Biochemist: The target is 2-iminobutanoate/2-iminopropanoate deaminase: MTTPPTTKTPLRTDGAPAPAHTFHQGVRKGPFVQVSGQGPQDPATGEYLFPGDVAAQTTRTLENVKAIVEASGATFDDVVMLRVYLTKREDFPVMNEAYGAFVAANSPSGVLPSRTTVFVGLPREEMLVEIDAFAVAD

The starting minibinder is: SEEEDEKEVNGYIVFSTDNEKLAEEVKEELEEKLKELIRIIYQAKPYKKGDKTIYNFAVLPKTKKSMKKILAFLKEKGIKDIRILYYNPDEQ

This is the structural model for those sequences.
């Protein structure tokens, strides 16, 4: 049985912010789903929300990631990797609390995504966190 | 012990129900009456499982004593699908 060529499909949903430049919210090719780095933006307006509040920013950012995963036809339970980008080391414990609540509630299989967390500069001063995702779904 | 009861918890209470009224009632009481026991409460977007809608929550209690109280509350309300997701607080 031969595997047919897989089409690279752009992902687009109103449940996440419109892309800011020459990239899609995410891309699916075959079973592979890559979600572009998301920030704590309002899906409808693109406004960056919750200044100074890394917990609320983490939750909003993960909701945007989840919406894009769902637009691909996958579920959050199909996410195998989350990459978390923080601007402040002191935010790590509070980000973890909100992140933990989110993944706990959104992983019904009981199997959590793998994760990498790094500290970086981000493109907007108000952004405390950015998250991208990789999912695999059949 | 009382000393153990005051320690920070290293786990989330994860619970669900297919009863919309019960989910609303439990959420309201957690957010209003039990809020002093809770660091974070989060409700995932409800999802379909067969003919049922599942309301799914995660709660991070402040202490082990708080966890015991919240677990007792959930059981009293008739929540049957409850588990604890533990994590290692020393990881980065």
């Amino acid at each position: 049985m031969t595997t047919p060529p897989t089409t690279k499909t752009p992902l687009r949903t109103d449940g996440a912010p419109a892309p800011a430049h020459t990239f899609h919210q995410g891309v699916r090719k075959g079973p592979f789903v890559q979600v572009s780095g998301q920030g704590p933006q309002d899906p409808a307006t693109g406004e960056y929300l919750f200044p100074g509040d890394v917990a609320a920013q983490t939750t909003r950012t993960l909701e945007n990631v989840k919406a894009i995963v769902e637009a691909s036809g996958a579920t959050f339970d199909d996410v195998v990797m989350l990459r978390v980008y923080l601007t402040k080391r002191e935010d790590f414990p509070v980000m973890n609390e909100a992140y933990g609540a989110f993944v706990a509630a959104n992983s019904p299989s009981g199997v959590l995504p793998s994760r990498t967390t790094v500290f970086v500069g981000l493109p907007r001063e108000e952004m405390l966190v950015e998250i991208d995702a990789f999912a695999v779904a059949d | 012990s009382e000393e153990e009861d005051e320690k920070e918890v290293n786990g989330y209470i994860v619970f669900s129900t297919d009863n919309e009224k019960l989910a609303e009632e439990v959420k309201e009481e957690l957010e209003e009456k039990l809020k002093e026991l809770i660091r974070i409460i989060y409700q995932a977007k409800p999802y379909k499982k067969g003919d049922k809608t599942i309301y799914n929550f995660a709660v991070l209690p402040k202490t082990k004593k708080s966890m015991k109280k919240i677990l007792a509350f959930l059981k009293e309300k008739g929540i049957k699908d409850i588990r604890i997701l533990y994590y290692n607080p020393d990881e980065q």

Structural biologist: Every structure here, and every gain, loss or tie in binding, is computed rather than measured.

Biochemist: Binder Y42 touches target T59, E63, A101, F102 and A105 and hydrogen-bonds to E63 and N106; binder R83 grazes the target. Give me a call on Y42N/R83V: keep, cut, or indifferent?

Structural biologist: Cut; predicted binding worsens greatly. Asparagine retains the N106 bond but loses T59 and E63, probably being too short. Valine makes no lasting contact, and either substitution could be responsible.

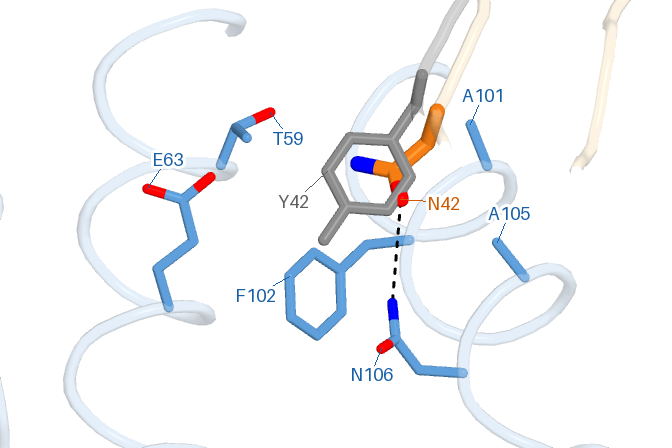
Y42N, old side chain gray and new orange, with target residues including T59, E63 and N106 in blue. Throughout, dashed lines are the polar contacts of just the one model drawn; only those that persist from model to model count as bonds in the text.

Biochemist: Binder A58 rests against target A101 and A105, and binder Q92 against target F92. Is A58L/Q92R likely to strengthen binding?

Structural biologist: No, it is predicted to weaken it severely. No reliable binding arrangement emerges, though I suspect leucine is too large for that space.

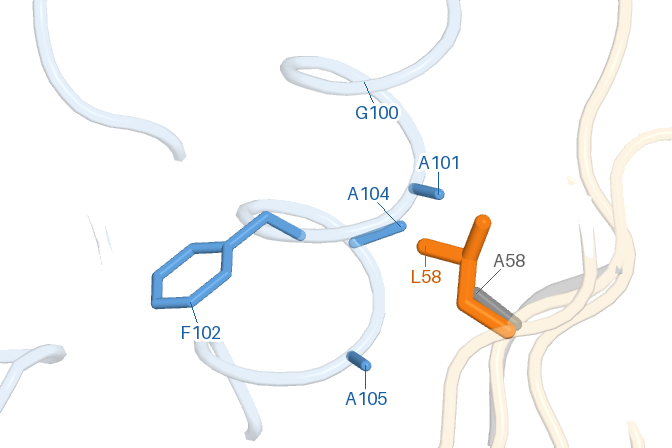
A58L laid onto the reference pose, near target A101 and A105.

Biochemist: Binder Y12 hydrogen-bonds to the target's N96 and E97 backbone and covers G100 and A101; binder I40 touches target E97 and A98. How does Y12T/I40F look?

Structural biologist: Poor; modelled binding deteriorates sharply. Threonine touches only target A104, phenylalanine adds A101, and binder Y42 loses its bond to target N106. The new ring may shift the interface.

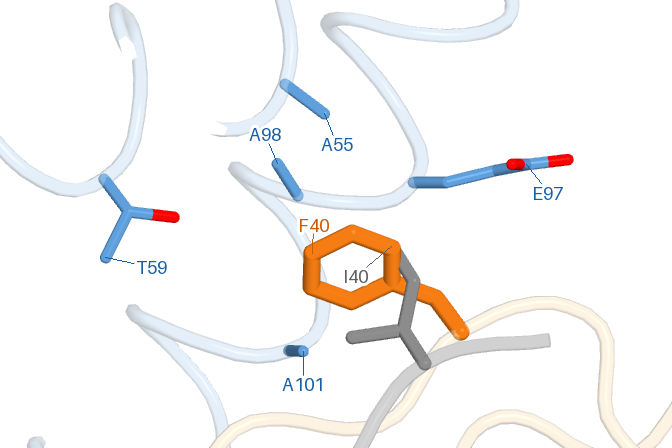
I40F beside target E97, A98 and A101.

Biochemist: Binder Y42 spans two target helices, and binder Q92 meets target F92. So if I introduce Y42W/Q92W, does binding go down?

Structural biologist: Yes, predicted binding drops steeply, with no trustworthy complex to inspect. Tryptophan may not fit the tyrosine's site.

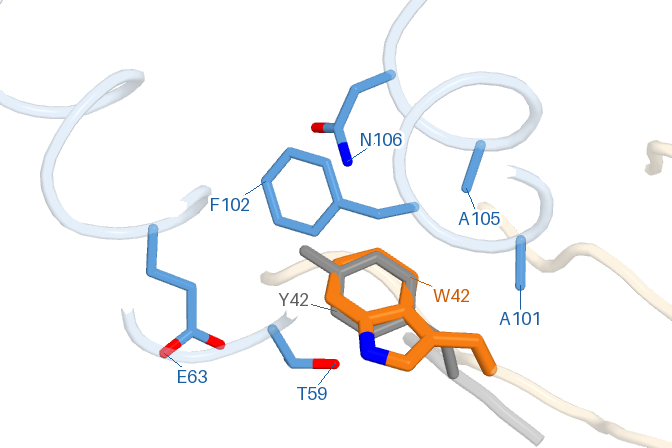
Y42W with target T59, E63, F102 and N106.

Biochemist: Y12W/L60K replaces the binder's backbone-bonding tyrosine and a leucine against target E97. Keep, cut, or indifferent?

Structural biologist: Cut; computed binding is much worse. Tryptophan covers target G100, A101 and A104 without those bonds, lysine only skims E97, and binder Y42 loses its bond to target E63. Looser packing around E97 may contribute.

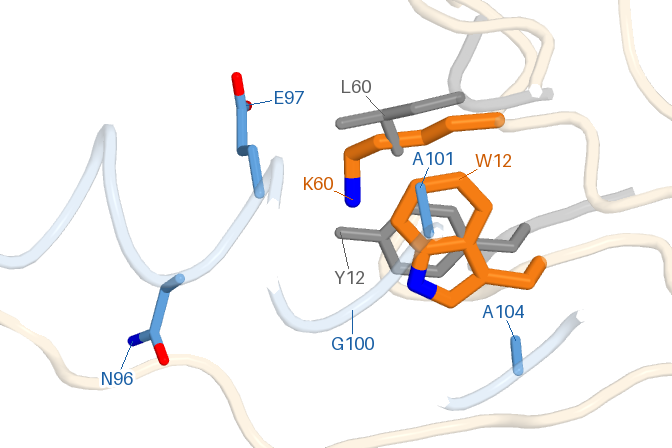
Y12W/L60K near target N96, E97, G100 and A104.

Biochemist: Binder R39 forms a salt bridge with target E97, whose backbone bonds to binder Y12. Is Y12F/R39N likely to strengthen binding?

Structural biologist: No, the prediction is weaker binding. Phenylalanine lies over target G100, A101 and A104 but lacks the bonding hydroxyl. Neutral asparagine gives up the salt bridge, a plausible cause, although the effects aren't separated.

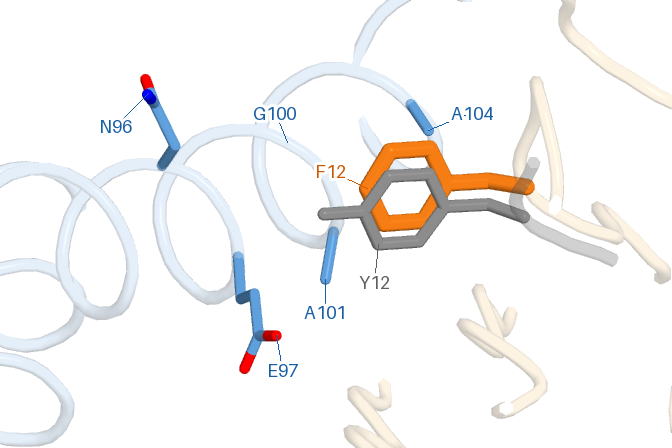
Y12F with target N96, E97, G100 and A101.

Biochemist: Binder Y42 bonds to target E63 and N106, while binder K45, in a loop, brushes target K66 and E70. How does Y42F/K45R look?

Structural biologist: Poor; predicted binding declines. Phenylalanine preserves most of the packing but neither hydrogen bond, suggesting the hydroxyl matters. Arginine gains a salt bridge to E70 but approaches the positively charged K66.

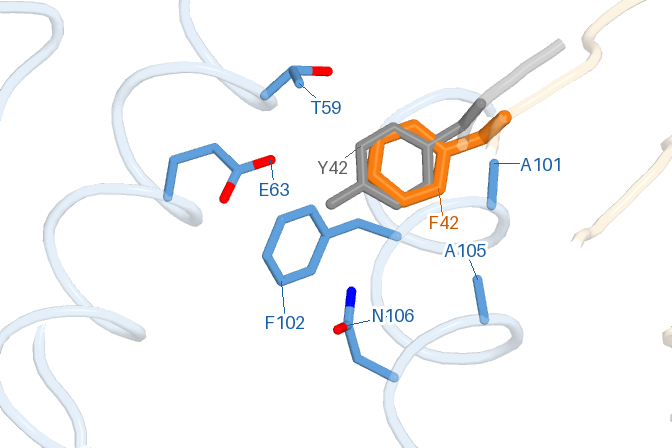
Y42F among target T59, E63, F102 and N106.

Biochemist: Binder I40 touches target E97 and A98; binder L85, on strand five, touches target A104 and L112. With I40V/L85Q, does binding go down?

Structural biologist: No, predicted binding goes up, making this variant the reference. Valine retains E97, glutamine retains both partners, and binder R83 gains a hydrogen bond to A104's backbone. That bond may help, but neither substitution can be credited alone.

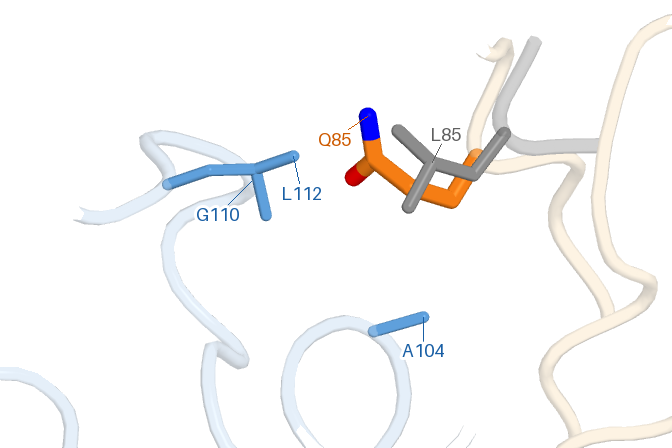
L85Q beside target A104, G110 and L112.

Biochemist: On binder strand two, R39 pairs with target E97, and Y42 nestles among target T59, A101, F102 and A105, bonding to N106. What's your call on R39H/Y42S?

Structural biologist: Cut; modelled binding worsens drastically. Histidine touches E97 without a salt bridge, and serine reaches only A101. Losing charge pairing and aromatic packing together probably explains it.

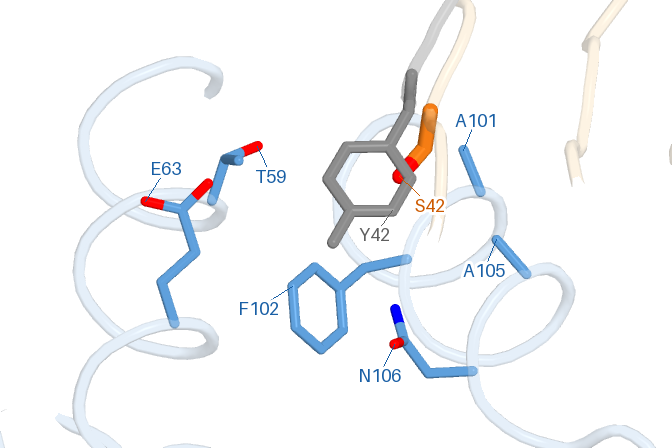
Y42S with target T59, A101, F102 and N106.

Biochemist: Binder V14 sits against target A104, and binder Y42 against the neighbouring A105. Is V14Y/Y42W likely to strengthen binding?

Structural biologist: No, expected binding is far weaker, and the binder's placement becomes uncertain. Two larger side chains could hold its sheet away from the target helix.

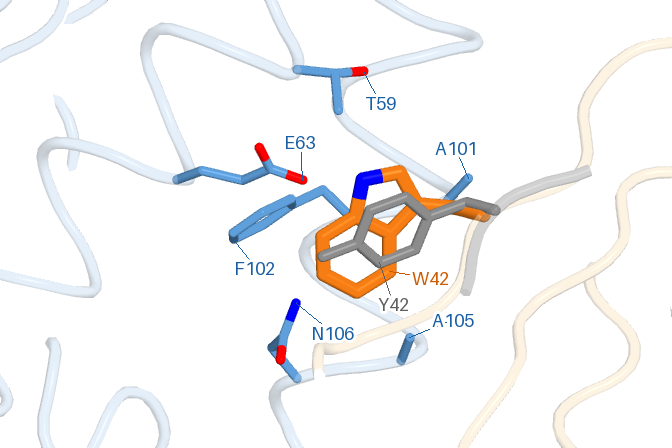
Y42W laid onto the reference pose, near target E63, F102 and A105.

Biochemist: Binder Y47, on strand three, has no stable target contact; binder N56, on strand four, bonds to target A105's backbone. How does Y47M/N56W look?

Structural biologist: Promising: predicted binding improves, and this becomes the reference. Methionine contacts target N106 and P108, and tryptophan also lies against P108. Nonpolar packing around that loop proline apparently outweighs the lost bond, though each substitution's share is unknown.

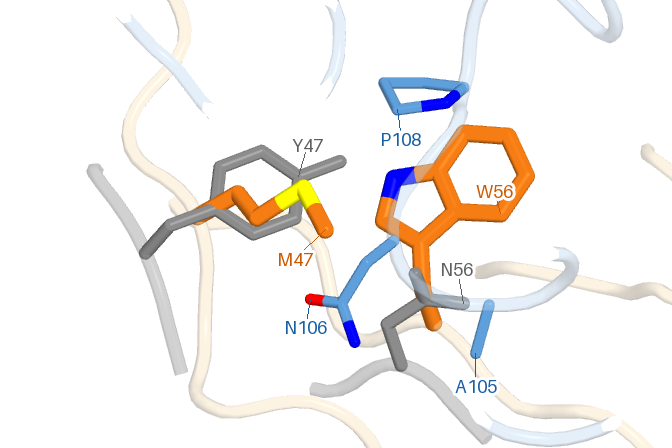
Y47M/N56W with target A105, N106 and P108.

Biochemist: Binder Y12 still bonds to the target's N96 and E97 backbone, while binder E91 has no steady partner. If I introduce Y12N/E91G, does binding go down?

Structural biologist: No, computed binding holds about steady, and the reference stays. Asparagine only grazes target G100, A101 and A104, as glycine does target F92 and R115. The contacts don't explain this tolerance, but Y12's bonds seem dispensable here.

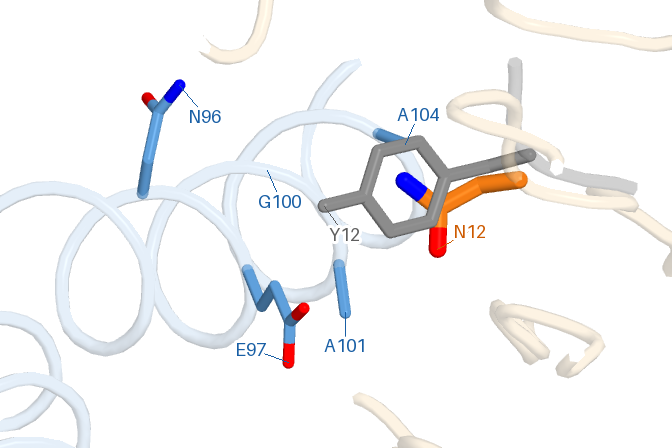
Y12N near target N96, E97, G100 and A101.

Biochemist: Binder K45 lightly touches target E63 and K66, and binder A58 faces target A101 and A105. K45V/A58F: keep, cut, or indifferent?

Structural biologist: Cut; predicted binding falls heavily, leaving no dependable pose. As with leucine, crowding at binder position 58 is plausible, though neither variant isolates it.

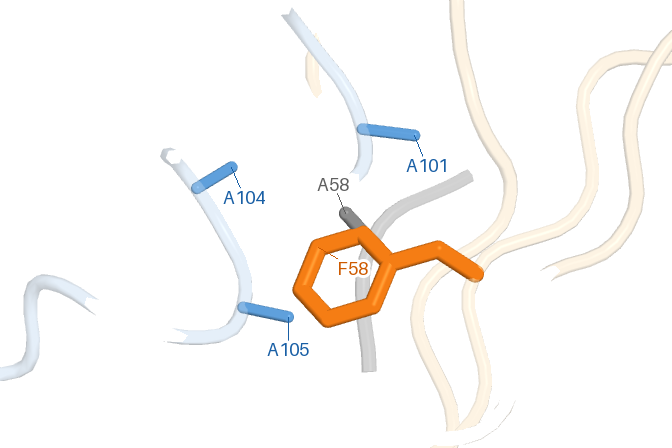
A58F with target A101, A104 and A105.

Biochemist: Binder Y42 bonds to target E63 and N106, and binder W56 leans on target P108. Is Y42F/W56Q likely to strengthen binding?

Structural biologist: No, modelled binding is much weaker. Phenylalanine loses both bonds and target T59, while glutamine trades P108 for a bond to target A105's backbone. Two anchoring points probably suffer at once.

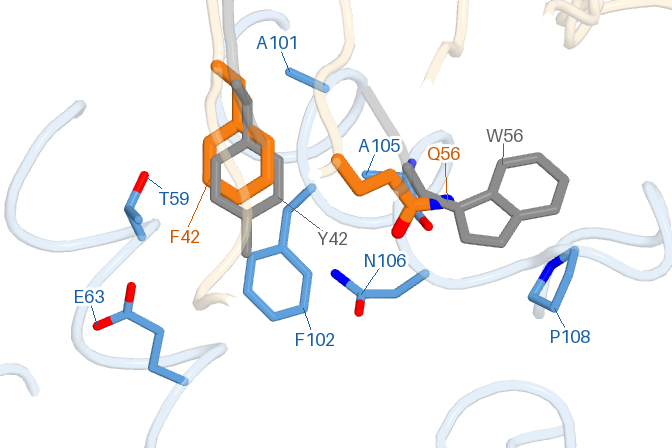
Y42F/W56Q with target E63, A105, N106 and P108.

Biochemist: Binder R39 and V40 meet target E97, through charge and packing respectively. How does R39K/V40N look?

Structural biologist: Poor; predicted binding deteriorates greatly. Lysine preserves the salt bridge and asparagine bonds to E97's backbone, yet binder Y42 loses its bonds to target E63 and N106. The damage may therefore be indirect.

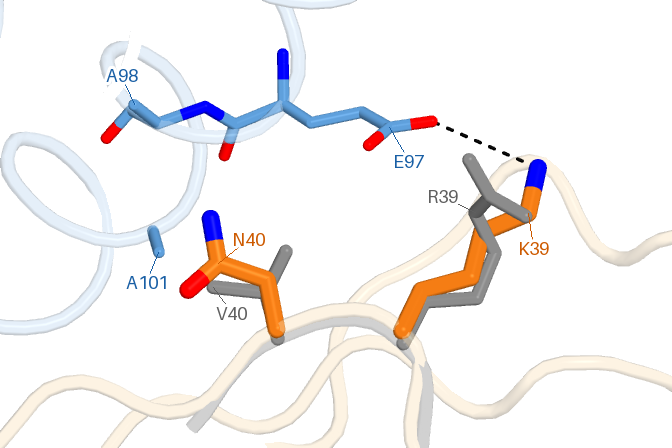
R39K/V40N beside target E97, A98 and A101.

Biochemist: Binder Y12 bonds to the target backbone at N96 and E97, and binder R83 now does so at S107. With Y12L/R83L, does binding go down?

Structural biologist: Yes, computed binding plunges. The binder sits differently, its L12 against target F134 and its L83 against target K8 and K29. Leucine side chains cannot hydrogen-bond, which might contribute, but the cause of the move is unclear.

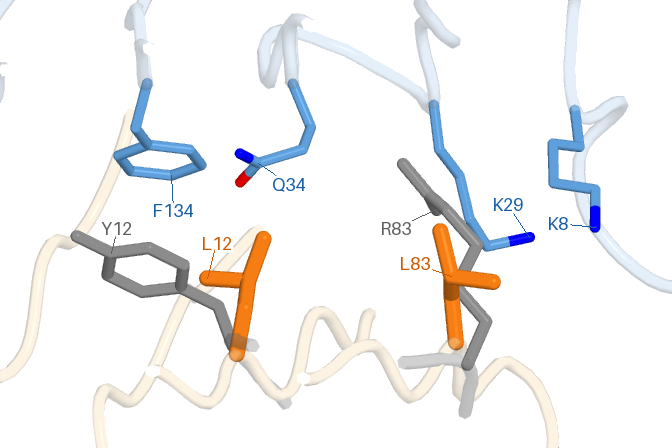
Y12L/R83L with the old binder laid onto the new pose, near target K8, K29 and F134.

Biochemist: Which design comes out best overall?

Structural biologist: The one carrying I40V/Y47M/N56W/L85Q, with a confidently modelled interface and far better predicted binding than the start: SEEEDEKEVNGYIVFSTDNEKLAEEVKEELEEKLKELIRVIYQAKPMKKGDKTIYWFAVLPKTKKSMKKILAFLKEKGIKDIRIQYYNPDEQ

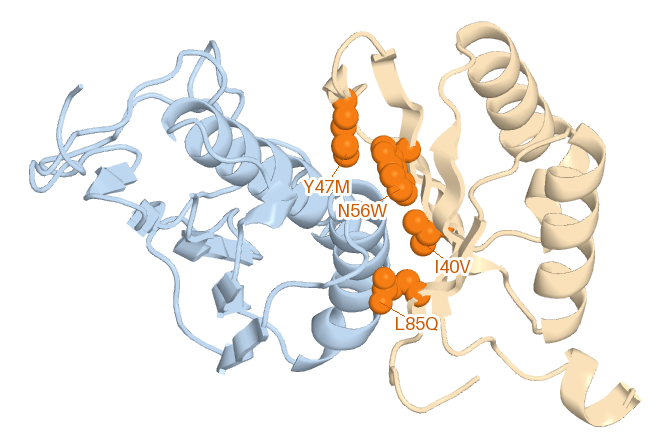
The final complex, target pale blue and binder pale orange, with the substituted side chains as orange spheres.

Biochemist: So what does this target want from a binder?

Structural biologist: The predictions favor a sheet lying closely against the target helix from N96 to N106, although paired substitutions make each position's role an inference. Binder position 42 prefers tyrosine, its ring between the helices and its hydroxyl reaching target E63 and N106. Compact binder residues, V14, V40 and A58, suit the close approach, while binder R39 and L60 supply positive charge and packing at target E97.

Toward the target's loop, the favored binder has M47 and W56 against target P108, Q85 against target A104 and L112, and R83 bonding to the target backbone. Binder position 12 is less clear, since asparagine can stand in for tyrosine in one variant. The predictions argue against replacing binder Y42, adding bulk at 14, 40 or 58, or giving up the charge at 39.